User: The target is a YdhG-like domain-containing protein from a Tissierellia bacterium, possibly just one domain of it, and the binder is a 92-residue minibinder.

Target sequence: MKSNVDNYLEQNPRWKEIIIALRELLKPLDLAETISGGDISYTYQGRDVATIESLSRHVSLVFSKGVLLEDTDSVLEEPENGSIINRQLSFTTTEAVADRAEVIADFFDQAIELEKDGVKSVTEPDD

Starting binder: NIENETEEERKFRKLRNSIMEVVTLLKSSMEKKAPKYKRLHEIFDLIEENKDDEEKLIKYFKDLREALEELGKDIKKDHRFRVLYRLHKELT

Modelled complex:
Amino acid sequence: MKSNVDNYLEQNPRWKEIIIALRELLKPLDLAETISGGDISYTYQGRDVATIESLSRHVSLVFSKGVLLEDTDSVLEEPENGSIINRQLSFTTTEAVADRAEVIADFFDQAIELEKDGVKSVTEPDD
Amino acid sequence: NIENETEEERKFRKLRNSIMEVVTLLKSSMEKKAPKYKRLHEIFDLIEENKDDEEKLIKYFKDLREALEELGKDIKKDHRFRVLYRLHKELT
Repeated sequence: MKSNVDNYLEQNPRWKEIIIALRELLKPLDLAETISGGDISYTYQGRDVATIESLSRHVSLVFSKGVLLEDTDSVLEEPENGSIINRQLSFTTTEAVADRAEVIADFFDQAIELEKDGVKSVTEPDD
Repeated sequence: NIENETEEERKFRKLRNSIMEVVTLLKSSMEKKAPKYKRLHEIFDLIEENKDDEEKLIKYFKDLREALEELGKDIKKDHRFRVLYRLHKELT
């Protein structure tokens, strides 16, 4: 039986190779991968960490608490939807994914540490 | 109500929601016992406790602006507070 993410890739052939490249970078991390809201969602112990979004002009890797990430090289972008806490990276080629692999890994290390430290948004329950 | 909202009421509601989002994140991420952030924590608590009281929130948003200005360069250099510094310009 194919996974929900495998079905997602079949339905999004334009960005498939970029999404696969991103998923390969994220495989070794202690994150659960699922489909949520029509996007690929990554969670740490049920708490939202990041989302891969397929858009008309690019793939976005969106960090749910991105405003708290230390971004020394100022590579994170603010999303067009006006979110003040999300931050994202945009990709149009697999080369861009490979070129940014270390930066992506660093942002995920920080994001996971935020969840381990119990950092919560207004949309997340106190557990 | 949102359906009969003036432009000024809409701007306040969006600003309130933005500030509440940032306040919640910063409270959970900040060192609670750092003395330089004590006043900021007090204001964050007041904002969260009074989220539905616009008259009190207007006062506390002014207090927030003043506290951010007193912290000065510390706020401008800390990436966690950059968005709050940007929002405080809308508190005028």

What is the site like?

Model: It is mostly loops, including the target's I84, I85 and V119 to V122, plus helical V67 and L68. The binder faces it with helices 1 and 4. All structures and outcomes here are computed, not measured by experiment.

User: Binder T24, in helix 1, rests on the target's S121 and V122. Suppose someone swaps T to F at position 24. Would that upgrade predicted binding?

Model: No, more of a wash, so the starting binder remains the best design so far. F24 keeps V122 but loses S121, and the ring seems to add little.

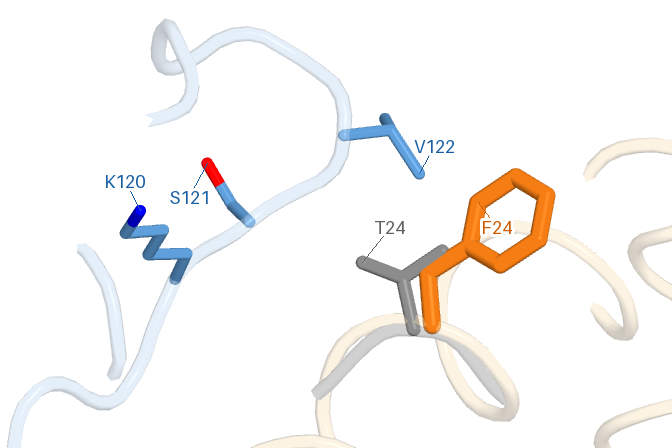
T to F at position 24 near target K120, S121 and V122, with the old side chain gray, the new one orange and target residues blue. The close-ups each come from a single predicted structure, whose polar contacts are dashed; the text goes by what most predictions agree on, which may be fewer bonds.

User: Binder L87, in helix 4, packs against target I84. Is L to V at position 87 predicted to be harmful or helpful?

Model: Very harmful, apparently. No reliable binding pose emerges. Valine may be too short to reach I84, and it suits helices less well.

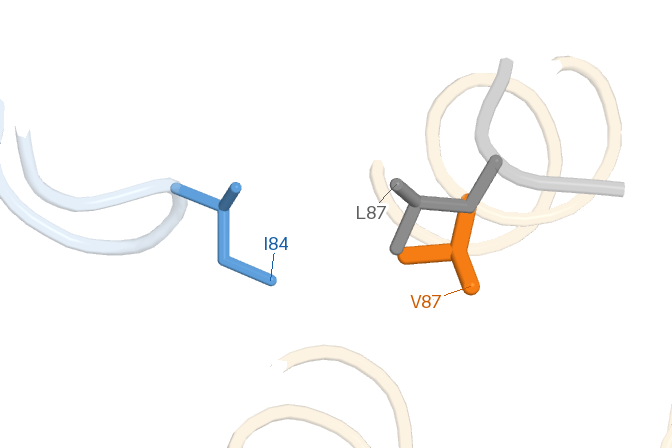
L to V at position 87, beside target I84.

User: Binder E21, in helix 1, lies against target I85. Compare E to F at position 21 with the best design so far: which is predicted to bind more tightly?

Model: The best design so far, by a wide margin. The mutant cannot be placed confidently, perhaps because a rigid ring fits poorly where flexible glutamate lies.

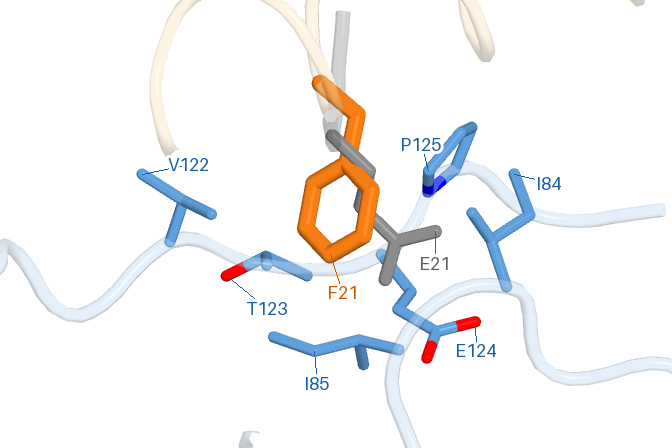
E to F at position 21, near target I84, I85 and V122.

User: Binder L25, in helix 1, nestles among target K65, L68, I85 and S121. Quick check on L to F at position 25: predicted gain, loss or wash?

Model: A large loss, with no dependable pose. Such an enclosed spot probably demands a particular shape as well as hydrophobicity.

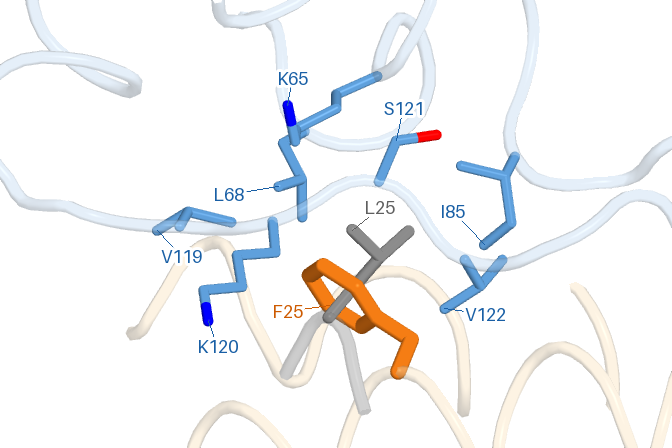
L to F at position 25, among target K65, L68, I85 and S121.

User: Binder M20, in helix 1, grazes target V122, while L87 meets I84. Would M to F at position 20 plus L to H at position 87 be a predicted upgrade?

Model: No, a steep downgrade, leaving the pose uncertain. Polar histidine may be a poor partner for I84, but either substitution could be responsible.

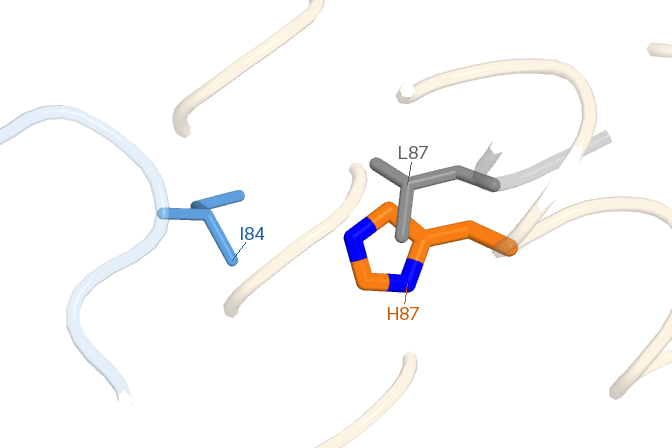
L to H at position 87 beside target I84, overlaid on the earlier pose.

User: Back to binder L25, in its pocket, and L87, on target I84. Is L to M at position 25 with L to V at position 87 harmful or helpful?

Model: Strongly harmful, the prediction suggests, with no convincing pose. V87 alone does that too, so this says little about methionine.

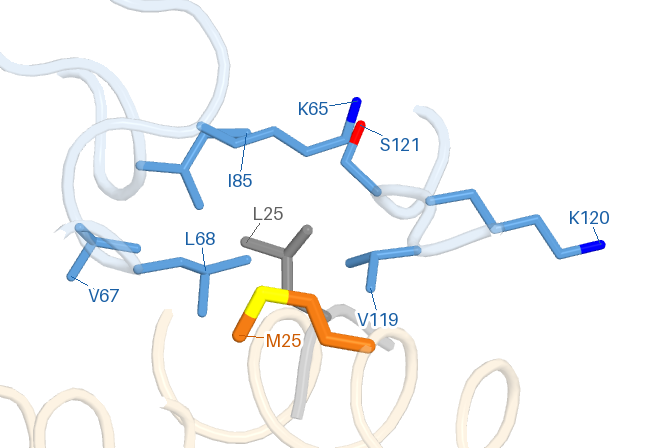
L to M at position 25, among target K65, L68 and I85.

User: In helix 4, binder H79 hydrogen-bonds to target L68's backbone and touches L68, L69 and E70. Binder R86 forms a salt bridge with target E78, near the like-charged R87. Which is predicted to bind tighter, H to R at position 79 plus R to M at position 86, or the best design so far?

Model: The best design so far, easily. The mutant has no trustworthy pose. Arginine may not fit histidine's place, and methionine cannot form a salt bridge, but their effects are not separable.

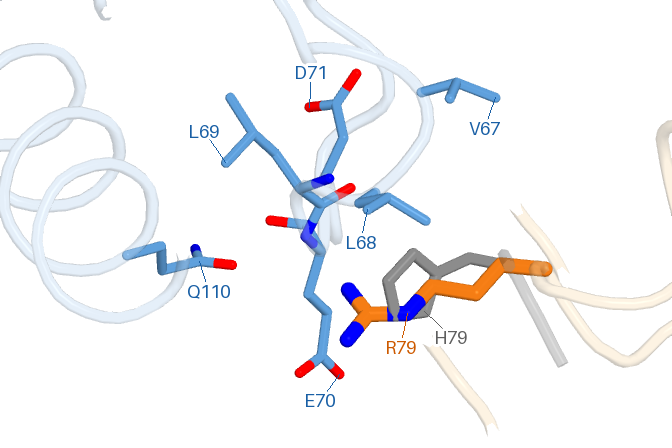
H to R at position 79 near target L68, L69 and E70, overlaid on the earlier pose.

User: Binder S28, in helix 1, touches target V119 and hydrogen-bonds to K120's backbone. S to L at position 28: predicted gain, loss or wash?

Model: A heavy loss, without a credible pose. Leucine lacks the hydroxyl and probably crowds the loop.

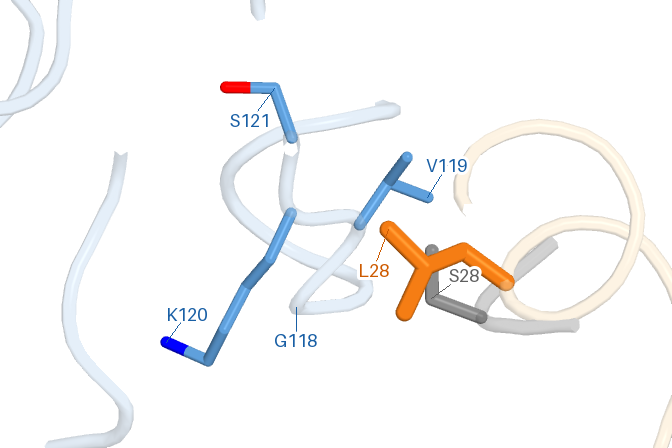
S to L at position 28 near target V119 and K120, overlaid on the earlier pose.

User: Binder R80, in helix 4, leans on target L68. Would R to K at position 80 upgrade predicted binding?

Model: Yes, an upgrade, and it becomes the best design so far. K80 still leans on L68, while binder E21 loses target I85. The contacts don't explain the gain.

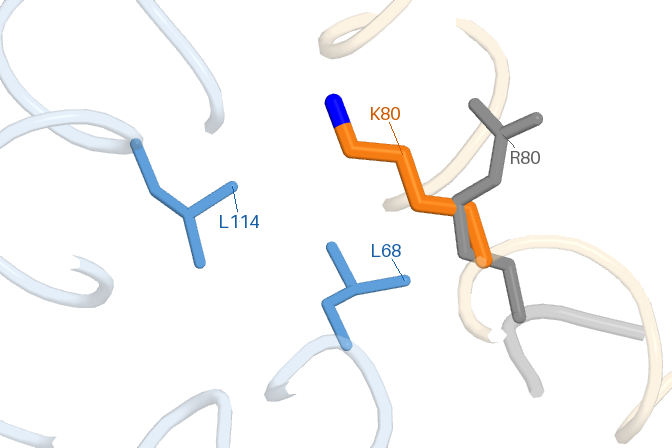
R to K at position 80, near target L68 and L114.

User: With binder K80 now on target L68, is K to V at position 80 harmful or helpful?

Model: Very helpful, according to the prediction, so V80 is carried forward. It packs against target V67, and a compact, nonpolar side chain plausibly suits this hydrophobic patch better than a long, charged one. Binder K76 now reaches E70, K77 hydrogen-bonds to L68's backbone, and E21 regains I85. Binder V22, H79 and V83 lose their packing on I84, E70 and V67, respectively.

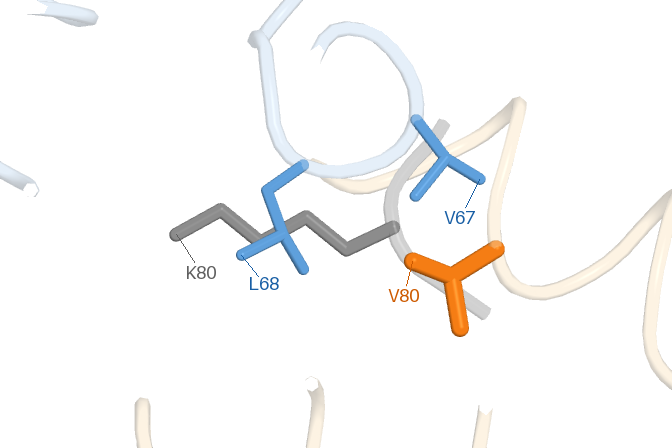
K to V at position 80 near target V67 and L68, with the old binder overlaid on the new pose.

User: Binder loop residues I75 and T92 have no steady target contact. Compare I to Y at position 75 plus T to N at position 92 with the best design so far: which is predicted to bind tighter?

Model: The mutant, and both substitutions are kept. Y75 only brushes target L68 and N92 makes no lasting contact, so the reason is unclear and neither earns individual credit.

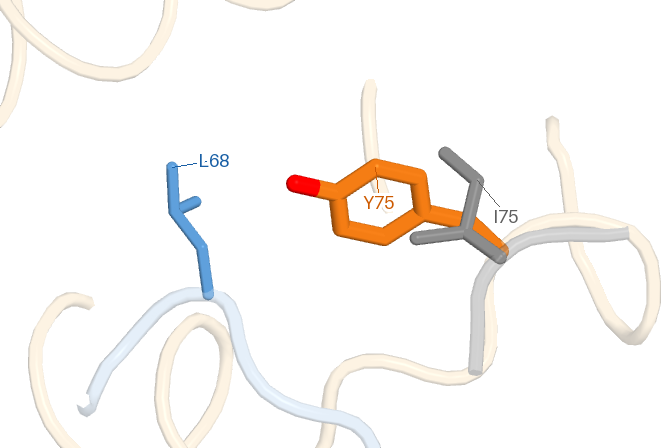
I to Y at position 75, near target L68.

User: Binder S28 still meets target V119 and K120's backbone. S to V at position 28: predicted gain, loss or wash?

Model: A large loss. The pose shifts, V28 has no steady contact, and binder T24, L25 and S29 lose target V122, S121 and V119, respectively. Alongside the leucine result, this suggests serine's small size and hydrogen bond secure that loop.

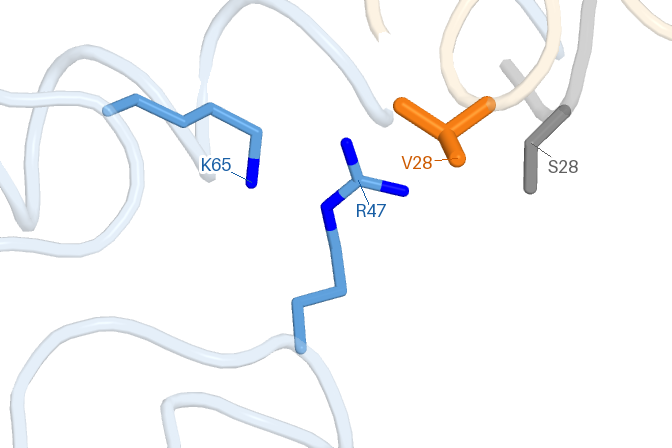
S to V at position 28 with target R47 and K65, the old binder overlaid on the new pose.

User: Binder S29, in helix 1, sits against target V119, and V80 against V67. Would S to Q at position 29 with V to T at position 80 be a predicted upgrade?

Model: No, a severe downgrade, with no reliable pose. Glutamine adds bulk and threonine puts a hydroxyl on a greasy patch; either might be the cause.

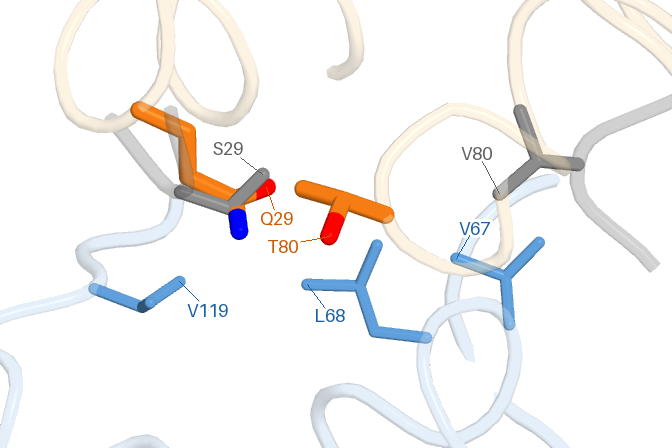
S to Q at position 29 and V to T at position 80, near target V67, L68 and V119.

User: Take binder S29, on target V119, by itself. Is S to L at position 29 harmful or helpful?

Model: Very harmful, in the model. L29 only skims target L68, L114 and V119. Binder V22 gains I84 and K32 gains D117, but K76 loses E70 and K77 loses L68, hydrogen bond included. Extra bulk here may pry the binder's loop away.

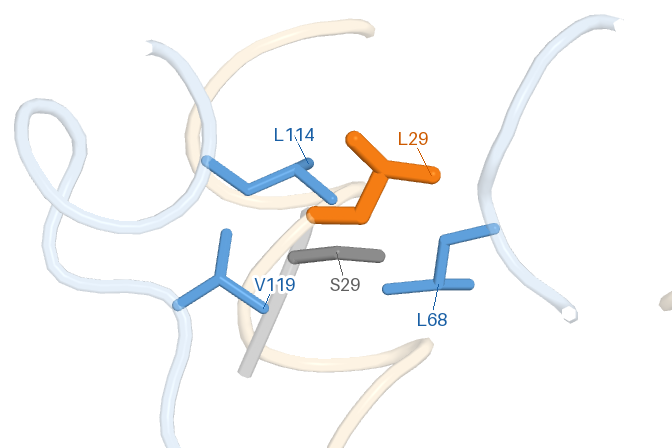
S to L at position 29, near target L68, L114 and V119.

User: Binder R86 pairs with target E78. Which is predicted to bind tighter, R to N at position 86 or the best design so far?

Model: Neither; they look equivalent, so R86 stays. N86 has no steady contact, which suggests the salt bridge contributes little.

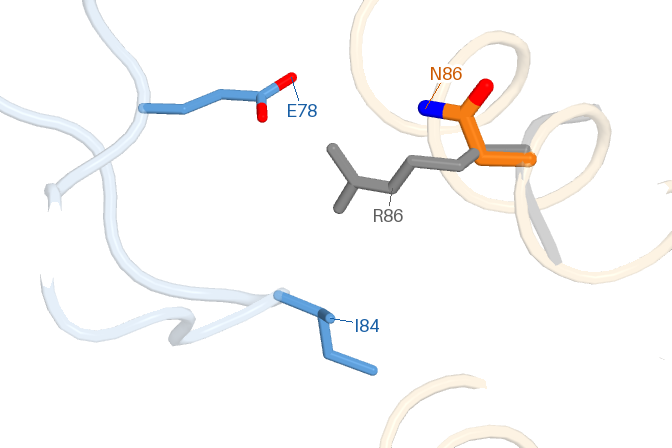
R to N at position 86, near target E78 and I84.

User: Binder S18, in helix 1, grazes target I84, and loop residue K76 rests on E70. S to T at position 18 plus K to R at position 76: predicted gain, loss or wash?

Model: A wash, and neither is kept. Binder T18, V22 and V83 pack against I84, while R76 scarcely reaches E70. These changes may offset each other.

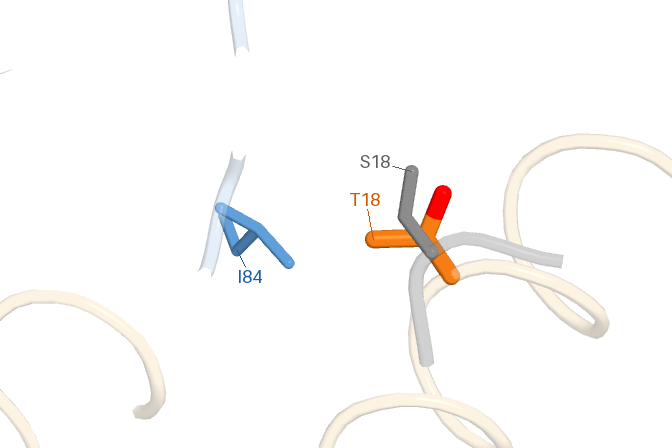
S to T at position 18, beside target I84.

User: Binder L25 still sits among target K65, L68, I85 and S121. Would L to K at position 25 upgrade predicted binding?

Model: No, a major downgrade, and no confident placement. It would likely bury a positive charge beside target K65, in a pocket that appears to suit leucine.

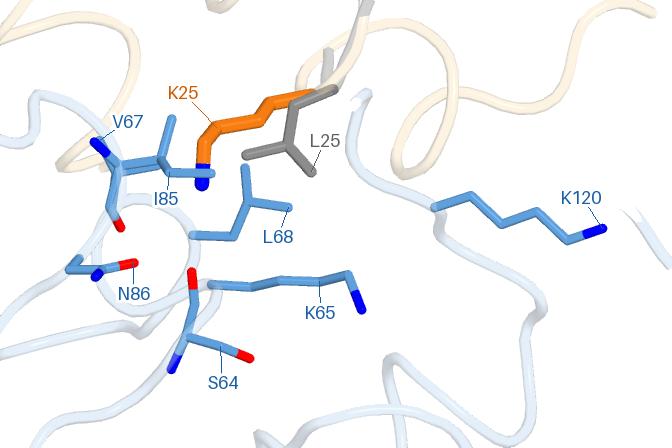
L to K at position 25 near target K65, L68 and I85, overlaid on the earlier pose.

User: Binder loop residue K77 touches target L68 and hydrogen-bonds to its backbone. Is K to R at position 77 predicted to be harmful or helpful?

Model: Neither, apparently, so K77 stays. Arginine keeps both interactions, presumably because it is also a long hydrogen-bond donor.

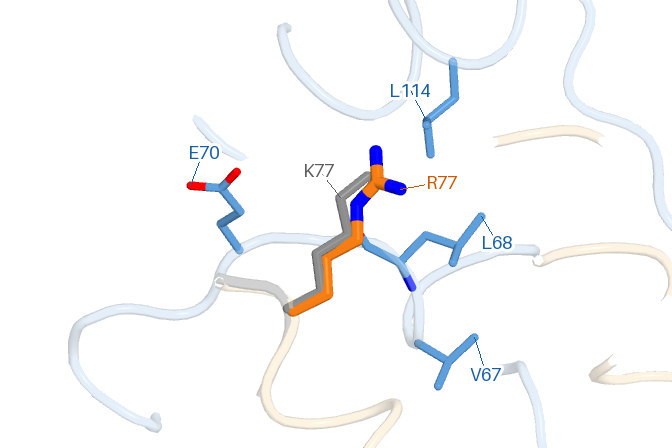
K to R at position 77, near target V67, L68 and E70.

User: Binder V22, in helix 1, brushes target I84, and R82, in helix 4, hydrogen-bonds to S74. Which is predicted to bind tighter, V to S at position 22 plus R to Q at position 82, or the best design so far?

Model: The best design so far, by a long way. S22 still brushes I84, but Q82 loses S74. Binder H79 trades target D71 for L69's backbone and K76 loses E70, although V83 gains V67 and L87 gains I84. The lost polar contacts may matter, but neither substitution is isolated.

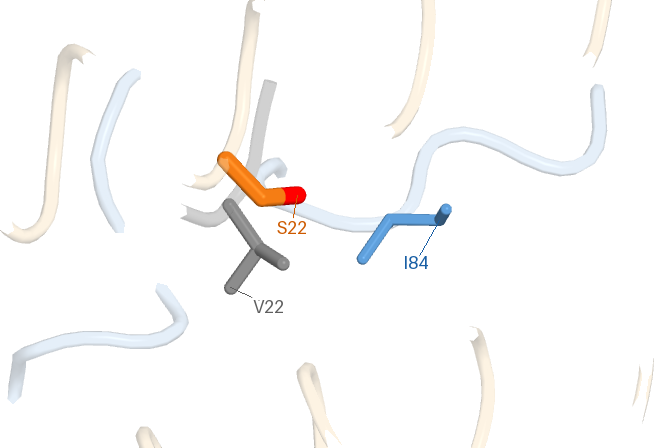
V to S at position 22, beside target I84.

User: Which design is best overall?

Model: The one with Y75, V80 and N92, predicted to bind far better than the start.

Final binder: NIENETEEERKFRKLRNSIMEVVTLLKSSMEKKAPKYKRLHEIFDLIEENKDDEEKLIKYFKDLREALEELGKDYKKDHVFRVLYRLHKELN

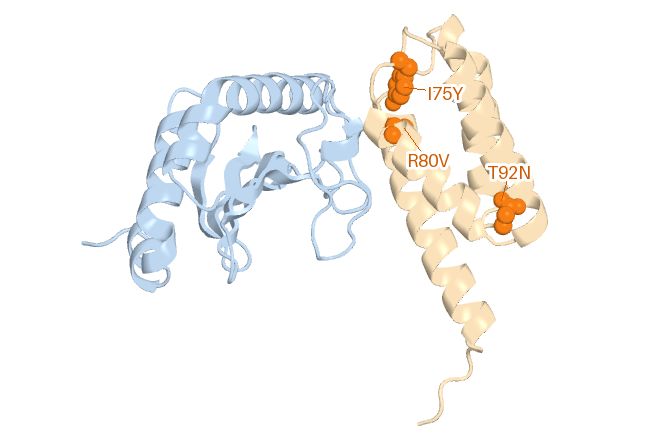
The final complex, with the target pale blue, the binder pale orange and side chains that differ from the start as orange spheres.

User: What does this target want from a binder?

Model: The predictions favor leucine at binder position 25, between target K65, L68, I85 and S121, and small serines at 28 and 29 against V119, with S28 bonding to K120's backbone. They favor compact, nonpolar valine at 80 on V67, and lysine or arginine at 77 for L68's backbone.

They also support keeping binder E21 and L87, though L87 makes no steady final contact. Binder H79, finally bonded to target D71 and R87, and R82, bonded to S74, look useful, but change only in double mutants. Positions 24 and 86 seem more tolerant. The predictions disfavor phenylalanine at 21 or 25, lysine at 25, valine at 87, and bulkier side chains at 28 or 29.